Side-chain replacements in a nanobody against an OmpR/PhoB-type domain-containing protein from Actinomycetota

Target sequence: MESASTPPAQWPTLSQTDCGVLRVLLSQHGRIISRDTIQRMAGLDSVSTRRVDAAIVVLRRILGADAVTTVRRRGWMLADDAVPATEELLAHQIETVK

Starting nanobody, numbered sequentially like the target: QVQLVESGGGLVQAGGSLRLSCAASGSIRNVLGRGWYRQAPGKERELVAAIIFSTGTKYADSVKGRFTISRDNAKNTVYLQMNSLKPEDTAVYYCNFVLDTPSGGPFGWENYWGKGTPVTVSS

Backbone model:
């Protein structure tokens, strides 16, 4: 699915794992972060590293294909121009999970 | 441990102003959000204003244009300037801090709440 030109009318609720990965990407925006580092910082050491990859797929679907850059053999980076939408998405989770 | 200290509440006439303050102390790291909630007698607690991340400011519709949330990150303090107060603003106001605690909460953050500061707006 191609990136939408219009943000969704309402942000979806993210899983705990997807929130954790997104939070790490935001905290390190503009920097390439390895899969292992994301897993450790998101508190996902007890689960398969495939959960990080699955979260990236979900996050791209929500934020657009260009929001999270894959850097082959190094990891992922949240694009600087995706930071505002990412903050809105996470703020929605923080407000919803009370 | 984190302690929240609220101040600035009290009794004020309609049309008046109050400025609430809430200072956080203790093991403060990576504050994700700060906000003010209120609860009037017989009602559920509701959001008044929040700052989440650097640009995520939100206000309840009932206070837009009258209330302004602000912060001083060096002092770990959040403020609520309340202007043009109305009797319907009468409530106990609670400050909220959301801290990045990956091991402390289900989503990697934890909510801390103040004890509340009463605000009464008389006609």
């Amino acid at each position: 699915m191609e990136s939408a030109s219009t943000p969704p009318a309402q942000w979806p609720t993210l899983s705990q794992t997807d929130c954790g990965v997104l939070r790490v990407l935001l905290s390190q925006h503009g920097r390439i972060i390895s899969r292992d580092t994301i897993q450790r910082m998101a508190g996902l050491d007890s689960v398969s590293t495939r959960r990080v990859d699955a979260a990236i797929v979900v996050l791209r679907r929500i934020l657009g294909a260009d929001a999270v850059t894959t850097v082959r053999r190094r990891g992922w980076m949240l694009a600087d121009d995706a930071v505002p939408a990412t903050e809105e998405l996470l703020a929605h989770q923080i407000e919803t999970v009370k | 441990q984190v302690q929240l200290v609220e101040s600035g509440g009290g009794l004020v006439q309609a049309g008046g102003s109050l400025r609430l303050s809430c200072a956080a102390s203790g093991s403060i790291r990576n504050v994700l959000g700060r906000g003010w909630y209120r609860q009037a007698p017989g009602k559920e607690r509701e959001l008044v204003a929040a700052i989440i991340f650097s640009t995520g400011t939100k206000y309840a519709d009932s206070v837009k244009g009258r209330f302004t949330i602000s912060r001083d990150n060096a002092k770990n303090t959040v403020y609520l300037q309340m202007n043009s107060l109305k009797p319907e603003d009468t409530a106990v106001y609670y400050c909220n801090f959301v801290l990045d605690t990956p091991s402390g909460g289900p989503f990697g953050w934890e909510n801390y709440w103040g004890k509340g500061t009463p605000v009464t707006v008389s006609s």

All structures and effects on binding reported here came from computational prediction, not laboratory measurement.

Variant 1. There was reason to expect that Phe53 to Arg with Pro102 to His would make binding much weaker. In CDR2, Phe53 had rested against target Leu26, Glu87, Leu90 and Ile94, while Pro102 in CDR3 only grazed the target. The variant had no reliable pose. A charge on that largely nonpolar patch was a plausible cause, though the replacements were not separated. The starting design remained the parent.

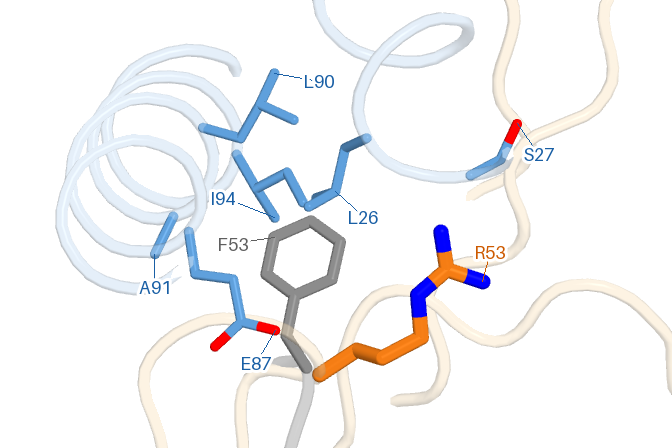
Phe53 to Arg overlaid on the parent's pose near target Leu26, Glu87, Leu90 and Ile94, with the old side chain gray, the new one orange and target residues blue. The close-ups each come from a single predicted structure, whose polar contacts are dashed; a bond that most other predictions lack is treated as absent in the text.

Variant 2. Following Gly56 to Leu, Ser103 to Gly and Trp109 to Tyr, the binder was predicted to bind more tightly. Leu56 gave CDR2 new packing against target Glu87 and Glu88 and a backbone hydrogen bond to Glu87. In CDR3, Tyr109 gave up the tryptophan's contacts with target Cys19 and Gln93, kept Ile94 and hydrogen-bonded to the Glu95 backbone. Position 103 made no steady contact either way. The pose shifted, and framework Tyr37 reached the backbone of target Thr96. All three replacements were carried forward, their individual shares unknown.

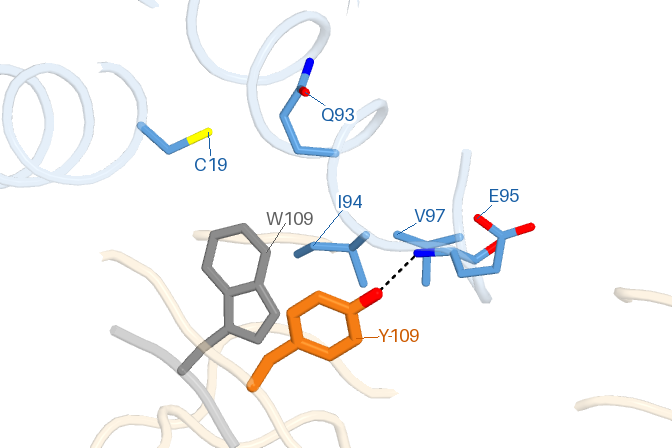
Trp109 to Tyr beside target Cys19, Gln93, Ile94 and Glu95.

Variant 3. What Phe107 to Tyr and Tyr109 to Arg did, in the model, was sharply reduce binding. Both CDR3 rings had lain against target Ile94, with Phe107 also touching Cys19 and Arg23. No dependable pose emerged. Adding a hydroxyl and a charge around a hydrophobic residue may have been costly, and the parent was kept.

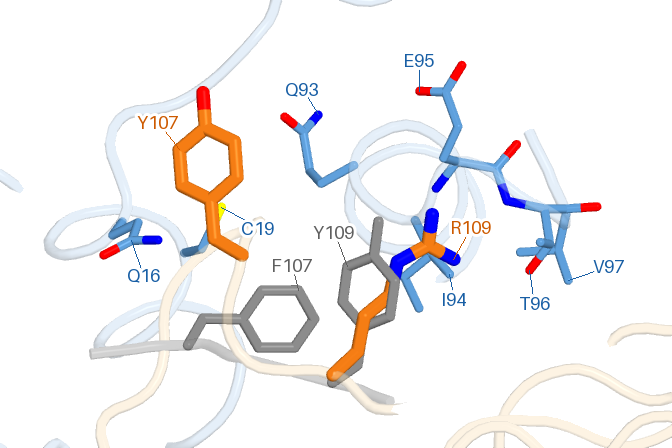
Phe107 to Tyr and Tyr109 to Arg overlaid on the parent's pose near target Cys19, Gln93 and Ile94.

Variant 4. The Gly105 to Glu variant was computed to bind more tightly than the parent. The CDR3 glycine had made no steady contact, whereas glutamate packed against target Gln16. Added surface against this polar helix residue probably helped, since no salt bridge appeared. This became the parent.

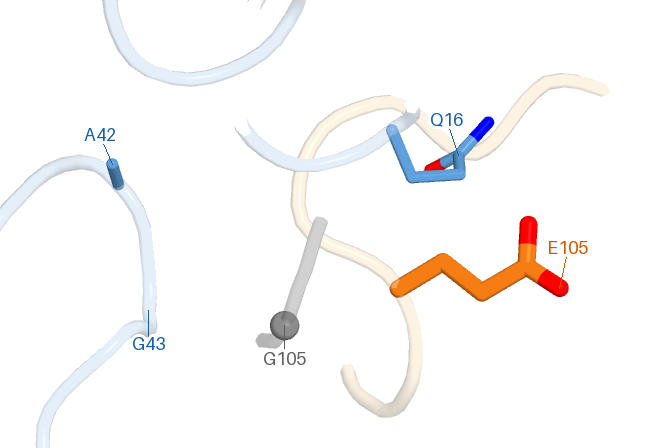
Gly105 to Glu beside target Gln16, Ala42 and Gly43.

Variant 5. After Phe107 to Leu, the binder showed a loss in predicted affinity. Phenylalanine had touched target Cys19, Arg23, Leu90 and Ile94, with a backbone hydrogen bond to Gln16. Leucine kept Arg23 but moved toward Gly20 and Ala42, and binder Glu105 lost its packing on target Gln16. New polar contacts did not compensate, suggesting that the ring's reach between two target helices mattered. Phe107 stayed.

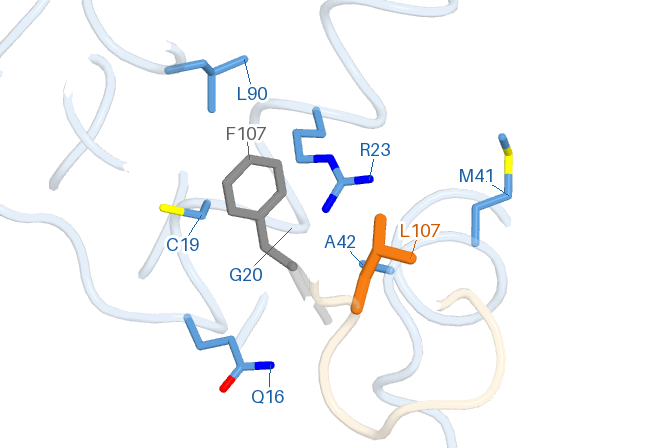
Phe107 to Leu among target Cys19, Gly20, Arg23, Ala42 and Leu90.

Variant 6. Ile52 to Leu, Thr55 to Ser and Pro106 to Gly together gave reason to expect far weaker binding. In the parent, Ile52 touched target Ala91 and Val97, Thr55 hydrogen-bonded to Glu87, and Pro106 lay against Gln16, Thr17 and Leu44. With no trustworthy pose, the contacts could not identify the cause. None of the three was adopted.

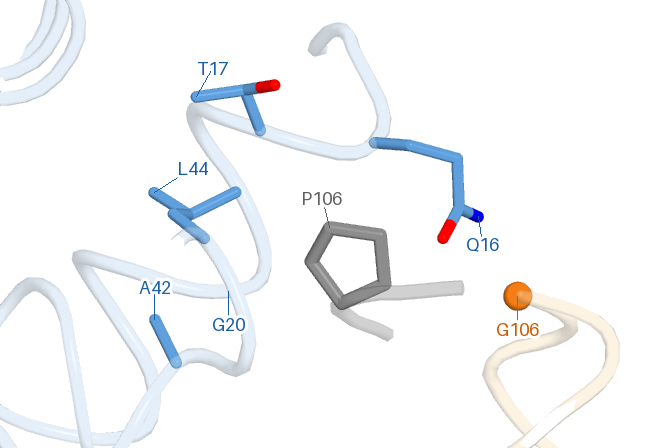
Pro106 to Gly overlaid on the parent's pose near target Gln16, Thr17 and Leu44.

Variant 7. With Phe53 to Val and Leu56 to Asp, the binder was expected to bind much less tightly. The original pair had covered target Glu87, Glu88, Leu90 and Ala91, and the variant could not be placed with confidence. Valine offered less surface, and aspartate would have brought negative charge beside two glutamates; either could have hurt. The parent stood.

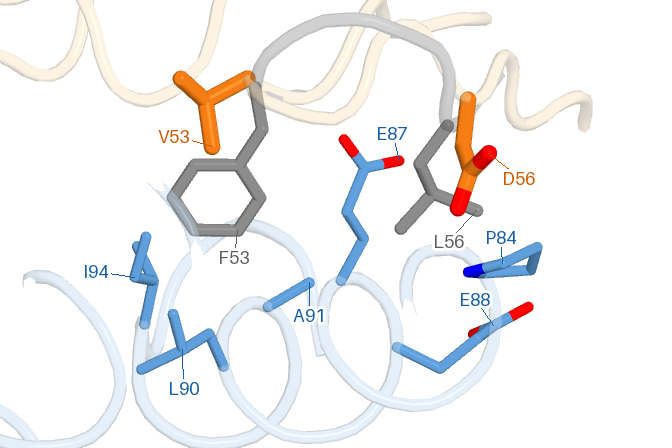
Phe53 to Val and Leu56 to Asp overlaid on the parent's pose near target Glu87, Glu88, Leu90 and Ala91.

Variant 8. The modelled effect of Ile52 to Ala, Phe53 to Leu and Leu56 to Ile was a steep drop in binding. These CDR2 residues had packed along the target's Glu87 to Ala91 stretch and against Val97. All three stayed nonpolar, yet no reliable pose was found, suggesting that size and shape mattered as well as hydrophobicity. The set was dropped.

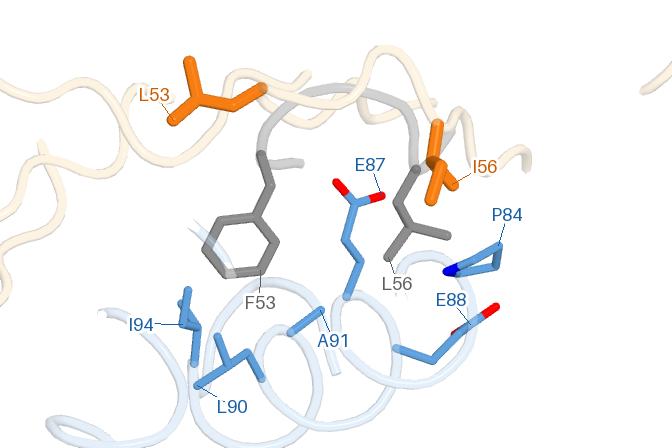
Phe53 to Leu and Leu56 to Ile overlaid on the parent's pose near target Glu87, Glu88, Leu90 and Ala91.

Variant 9. The Phe53 to Trp variant was predicted to bind less tightly than the parent. The larger ring kept target Glu87 and Leu90 and reached Arg23, Leu26 and Ser27, but left Ala91. Binder Phe107 also lost target Ile94, so the extra bulk may have disturbed neighboring packing. Phe53 was retained.

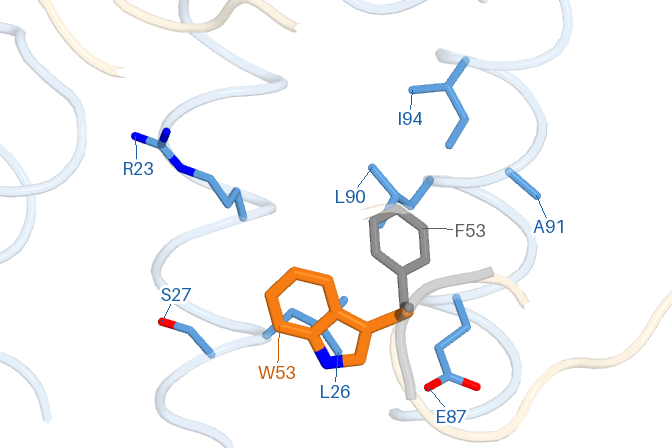
Phe53 to Trp among target Arg23, Leu26, Ser27, Glu87 and Leu90.

Variant 10. After Pro106 to Gly, Phe107 to Ile and Tyr109 to Phe, computed affinity fell far below the parent's. The pose shifted, with Gly106 only brushing target Gly43 and Ile107 leaving Cys19, Arg23, Leu90 and Ile94 for the region around Thr17 and Leu44. Phe109 packed more widely but lacked the hydrogen bond to target Glu95, and binder Tyr37 lost its bond to target Thr96. Losing these anchors probably outweighed the new packing. The parent was unchanged.

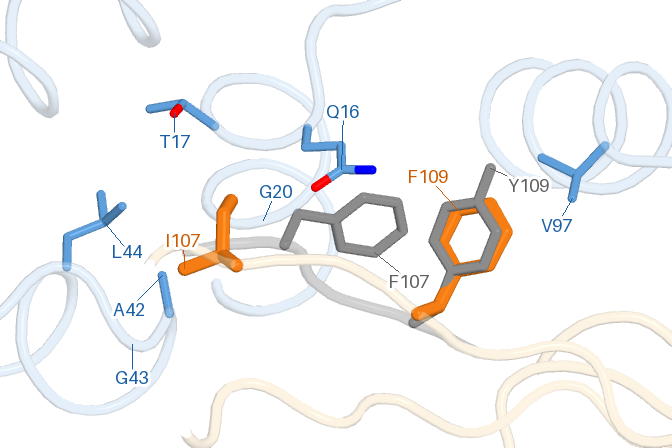
Phe107 to Ile and Tyr109 to Phe, with the parent overlaid on the new pose, near target Gln16, Gly20, Leu44 and Val97.

Variant 11. There was reason to expect that Tyr109 to Val would greatly weaken binding. Tyrosine had packed against target Ile94 and bonded to the Glu95 backbone, and this single replacement left no credible pose. Valine was presumably too short for the packing, and its side chain could not hydrogen-bond. Tyr109 stayed.

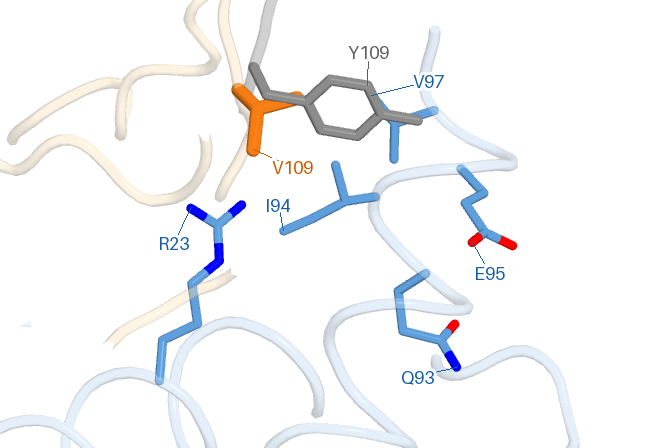
Tyr109 to Val beside target Gln93, Ile94 and Glu95.

Variant 12. Following Thr55 to Ser and Asn96 to Ile, the binder was modelled as binding more tightly. Ser55 kept a hydrogen bond to target Glu87, though not the backbone bond threonine had also made. At the base of CDR3, Ile96 packed against target Thr96, which asparagine had only skimmed. That packing was the likelier benefit, but it was not isolated. Both replacements entered the parent.

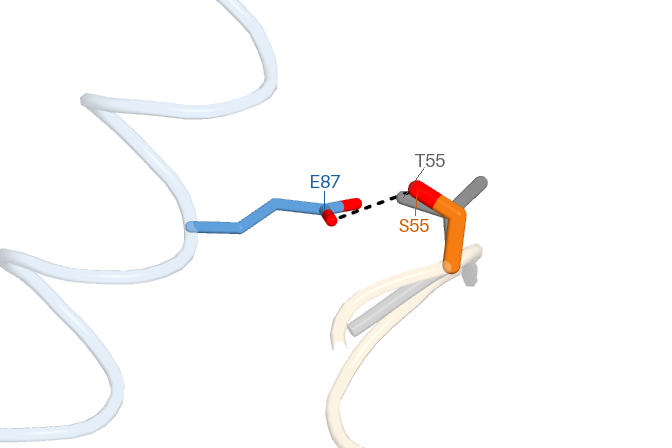
Thr55 to Ser beside target Glu87.

Variant 13. What Ser54 to Ile and Gly104 to Ser did was leave predicted binding about as it was. In CDR2, Ile54 kept the backbone hydrogen bond to target Glu87 and traded serine's side-chain bond for packing on Leu26, perhaps an even exchange. Position 104 made no steady contact before or after. The parent was kept.

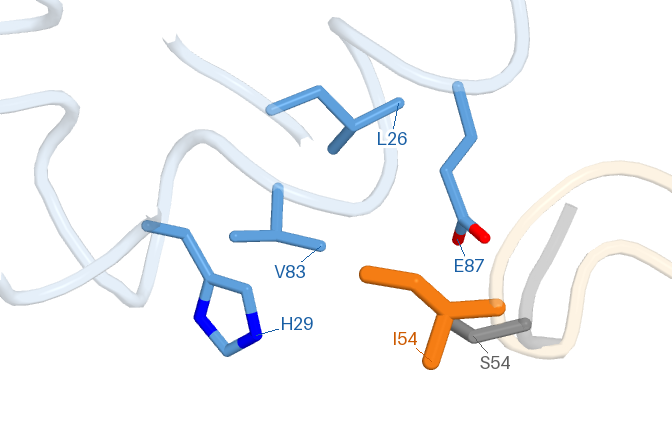
Ser54 to Ile near target Leu26, His29 and Glu87.

Variant 14. The variant combining Ser54 to Ile, Gly104 to Ser and Pro106 to Gly was computed to bind more tightly than the parent. It differed from variant 13 only at 106, which tied the gain to glycine in this setting. Proline's packing on target Gln16, Thr17 and Leu44 gave way to a backbone-to-backbone hydrogen bond with Ala42, plausibly enabled by glycine's flexibility and free amide hydrogen. Binder Phe107 gained a similar bond to target Gln16, Ile54 reached Leu26 and His29, and Ser104 grazed Ala42 and Gly43. Gly106 had also appeared in variants 6 and 10, so its value apparently depended on the accompanying residues. All three were carried forward.

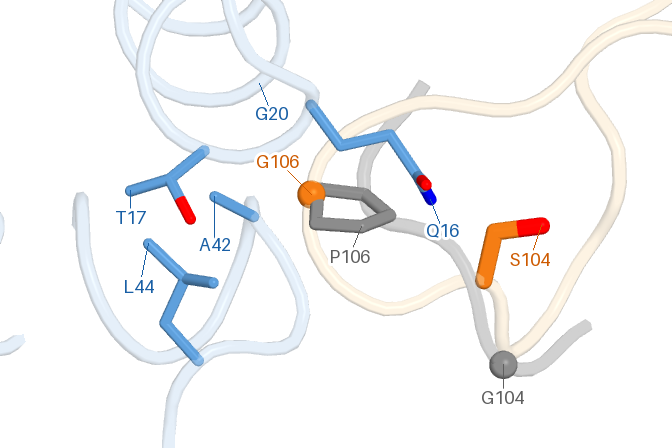
Pro106 to Gly and Gly104 to Ser near target Gln16, Thr17, Ala42 and Leu44.

Variant 15. After Glu105 to Leu and Tyr109 to Phe, the binder showed a large loss in predicted affinity. Position 105 exchanged a backbone hydrogen bond to target Gln16 for packing on Leu44. Phe109 touched target Ile94 and Val97 but, lacking a hydroxyl, made no bond to Glu95. As in variant 10, nonpolar contact seemed a poor substitute for hydrogen bonds. Neither replacement was kept.

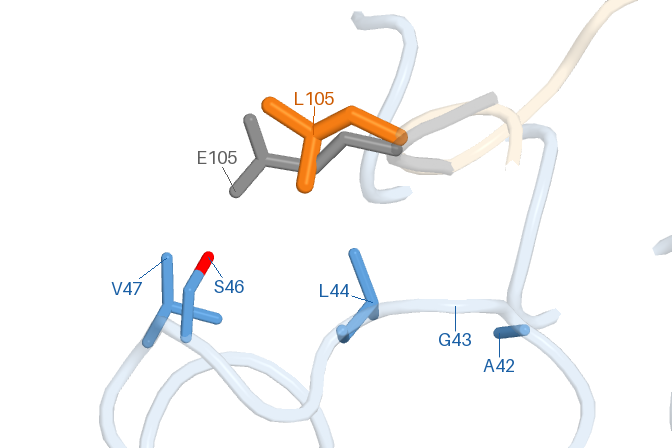
Glu105 to Leu near target Ala42, Gly43 and Leu44.

Variant 16. There was reason to expect weaker binding from Ser55 to Gly with Tyr109 to His. Gly55 preserved the backbone hydrogen bond to target Glu87. His109 still touched target Ile94 but lost the Glu95 bond, perhaps because it was too short, and binder Phe53 lost target Glu87 and Ala91. The parent stood.

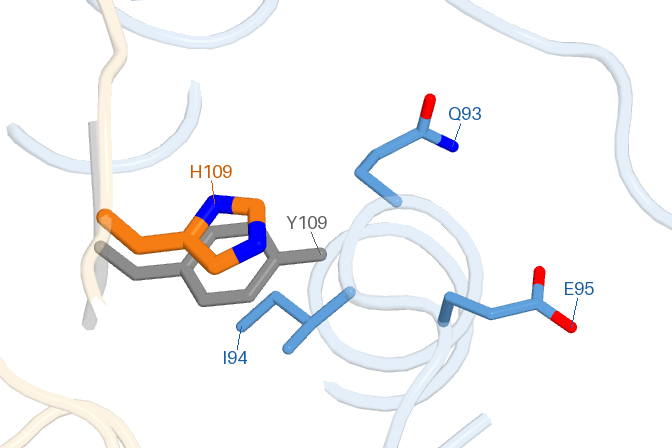
Tyr109 to His beside target Gln93, Ile94 and Glu95.

Variant 17. Following Leu32 to His, Leu56 to Pro and Phe107 to Met, the binder was predicted to bind far less tightly. Leu32 in CDR1 and Phe107 had both packed against target Arg23 and Ile94, while Leu56 had made a backbone bond to Glu87, which proline, lacking an amide hydrogen, could not donate. No reliable pose remained to distinguish these effects, and the parent was retained.

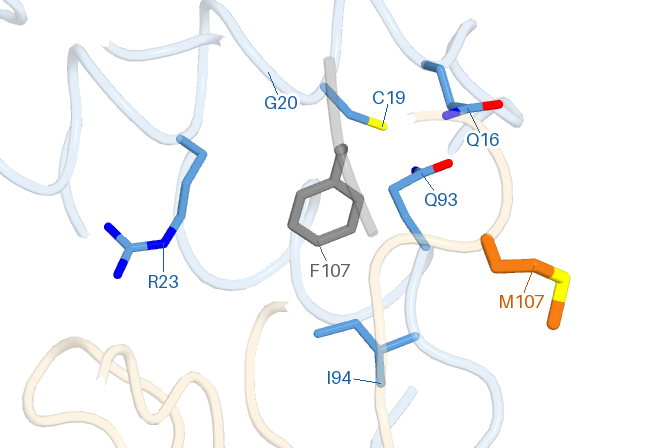
Phe107 to Met overlaid on the parent's pose near target Cys19, Arg23 and Ile94.

Variant 14 was the best design overall, with a confidently modelled interface and much stronger predicted binding than the start.

Final sequence: QVQLVESGGGLVQAGGSLRLSCAASGSIRNVLGRGWYRQAPGKERELVAAIIFISLTKYADSVKGRFTISRDNAKNTVYLQMNSLKPEDTAVYYCIFVLDTPGSEGFGYENYWGKGTPVTVSS

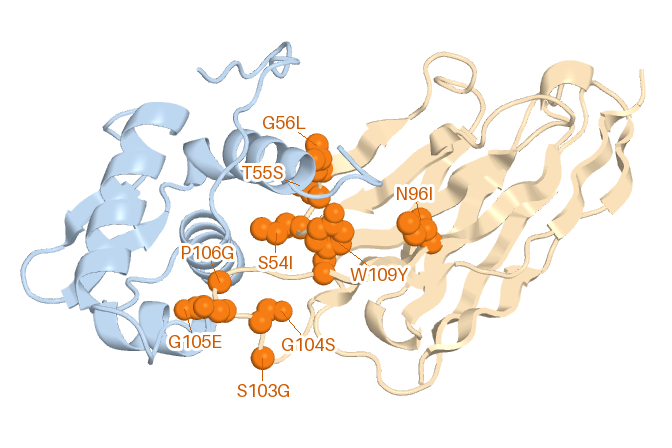
The final complex, with the target pale blue, the binder pale orange and side chains that differ from the start as orange spheres.

The predictions favored a binder that surrounded target Ile94 with Leu32, Phe53, Val98, Phe107 and Tyr109. Phenylalanine suited 53 and 107, where even a lone change to tryptophan or leucine, respectively, lowered predicted binding. Position 109 did best with tyrosine, offering both a ring and a hydroxyl for the target's Glu95 backbone.

Around target Glu87, they favored backbone hydrogen bonds from binder positions 54 to 56, with leucine packing at 56. Binder Ile52, Ile96 and Tyr37 met the target's tail at Thr96 and Val97. At the CDR3 tip, Glu105 and a flexible Gly106 supported bonds to target Gln16 and Ala42.

The predictions argued against shrinking the aromatic residues or removing the hydroxyl at 109. Charge at 53, 56 or 109 and proline at 56 also looked unfavorable, although these were tested only alongside other replacements.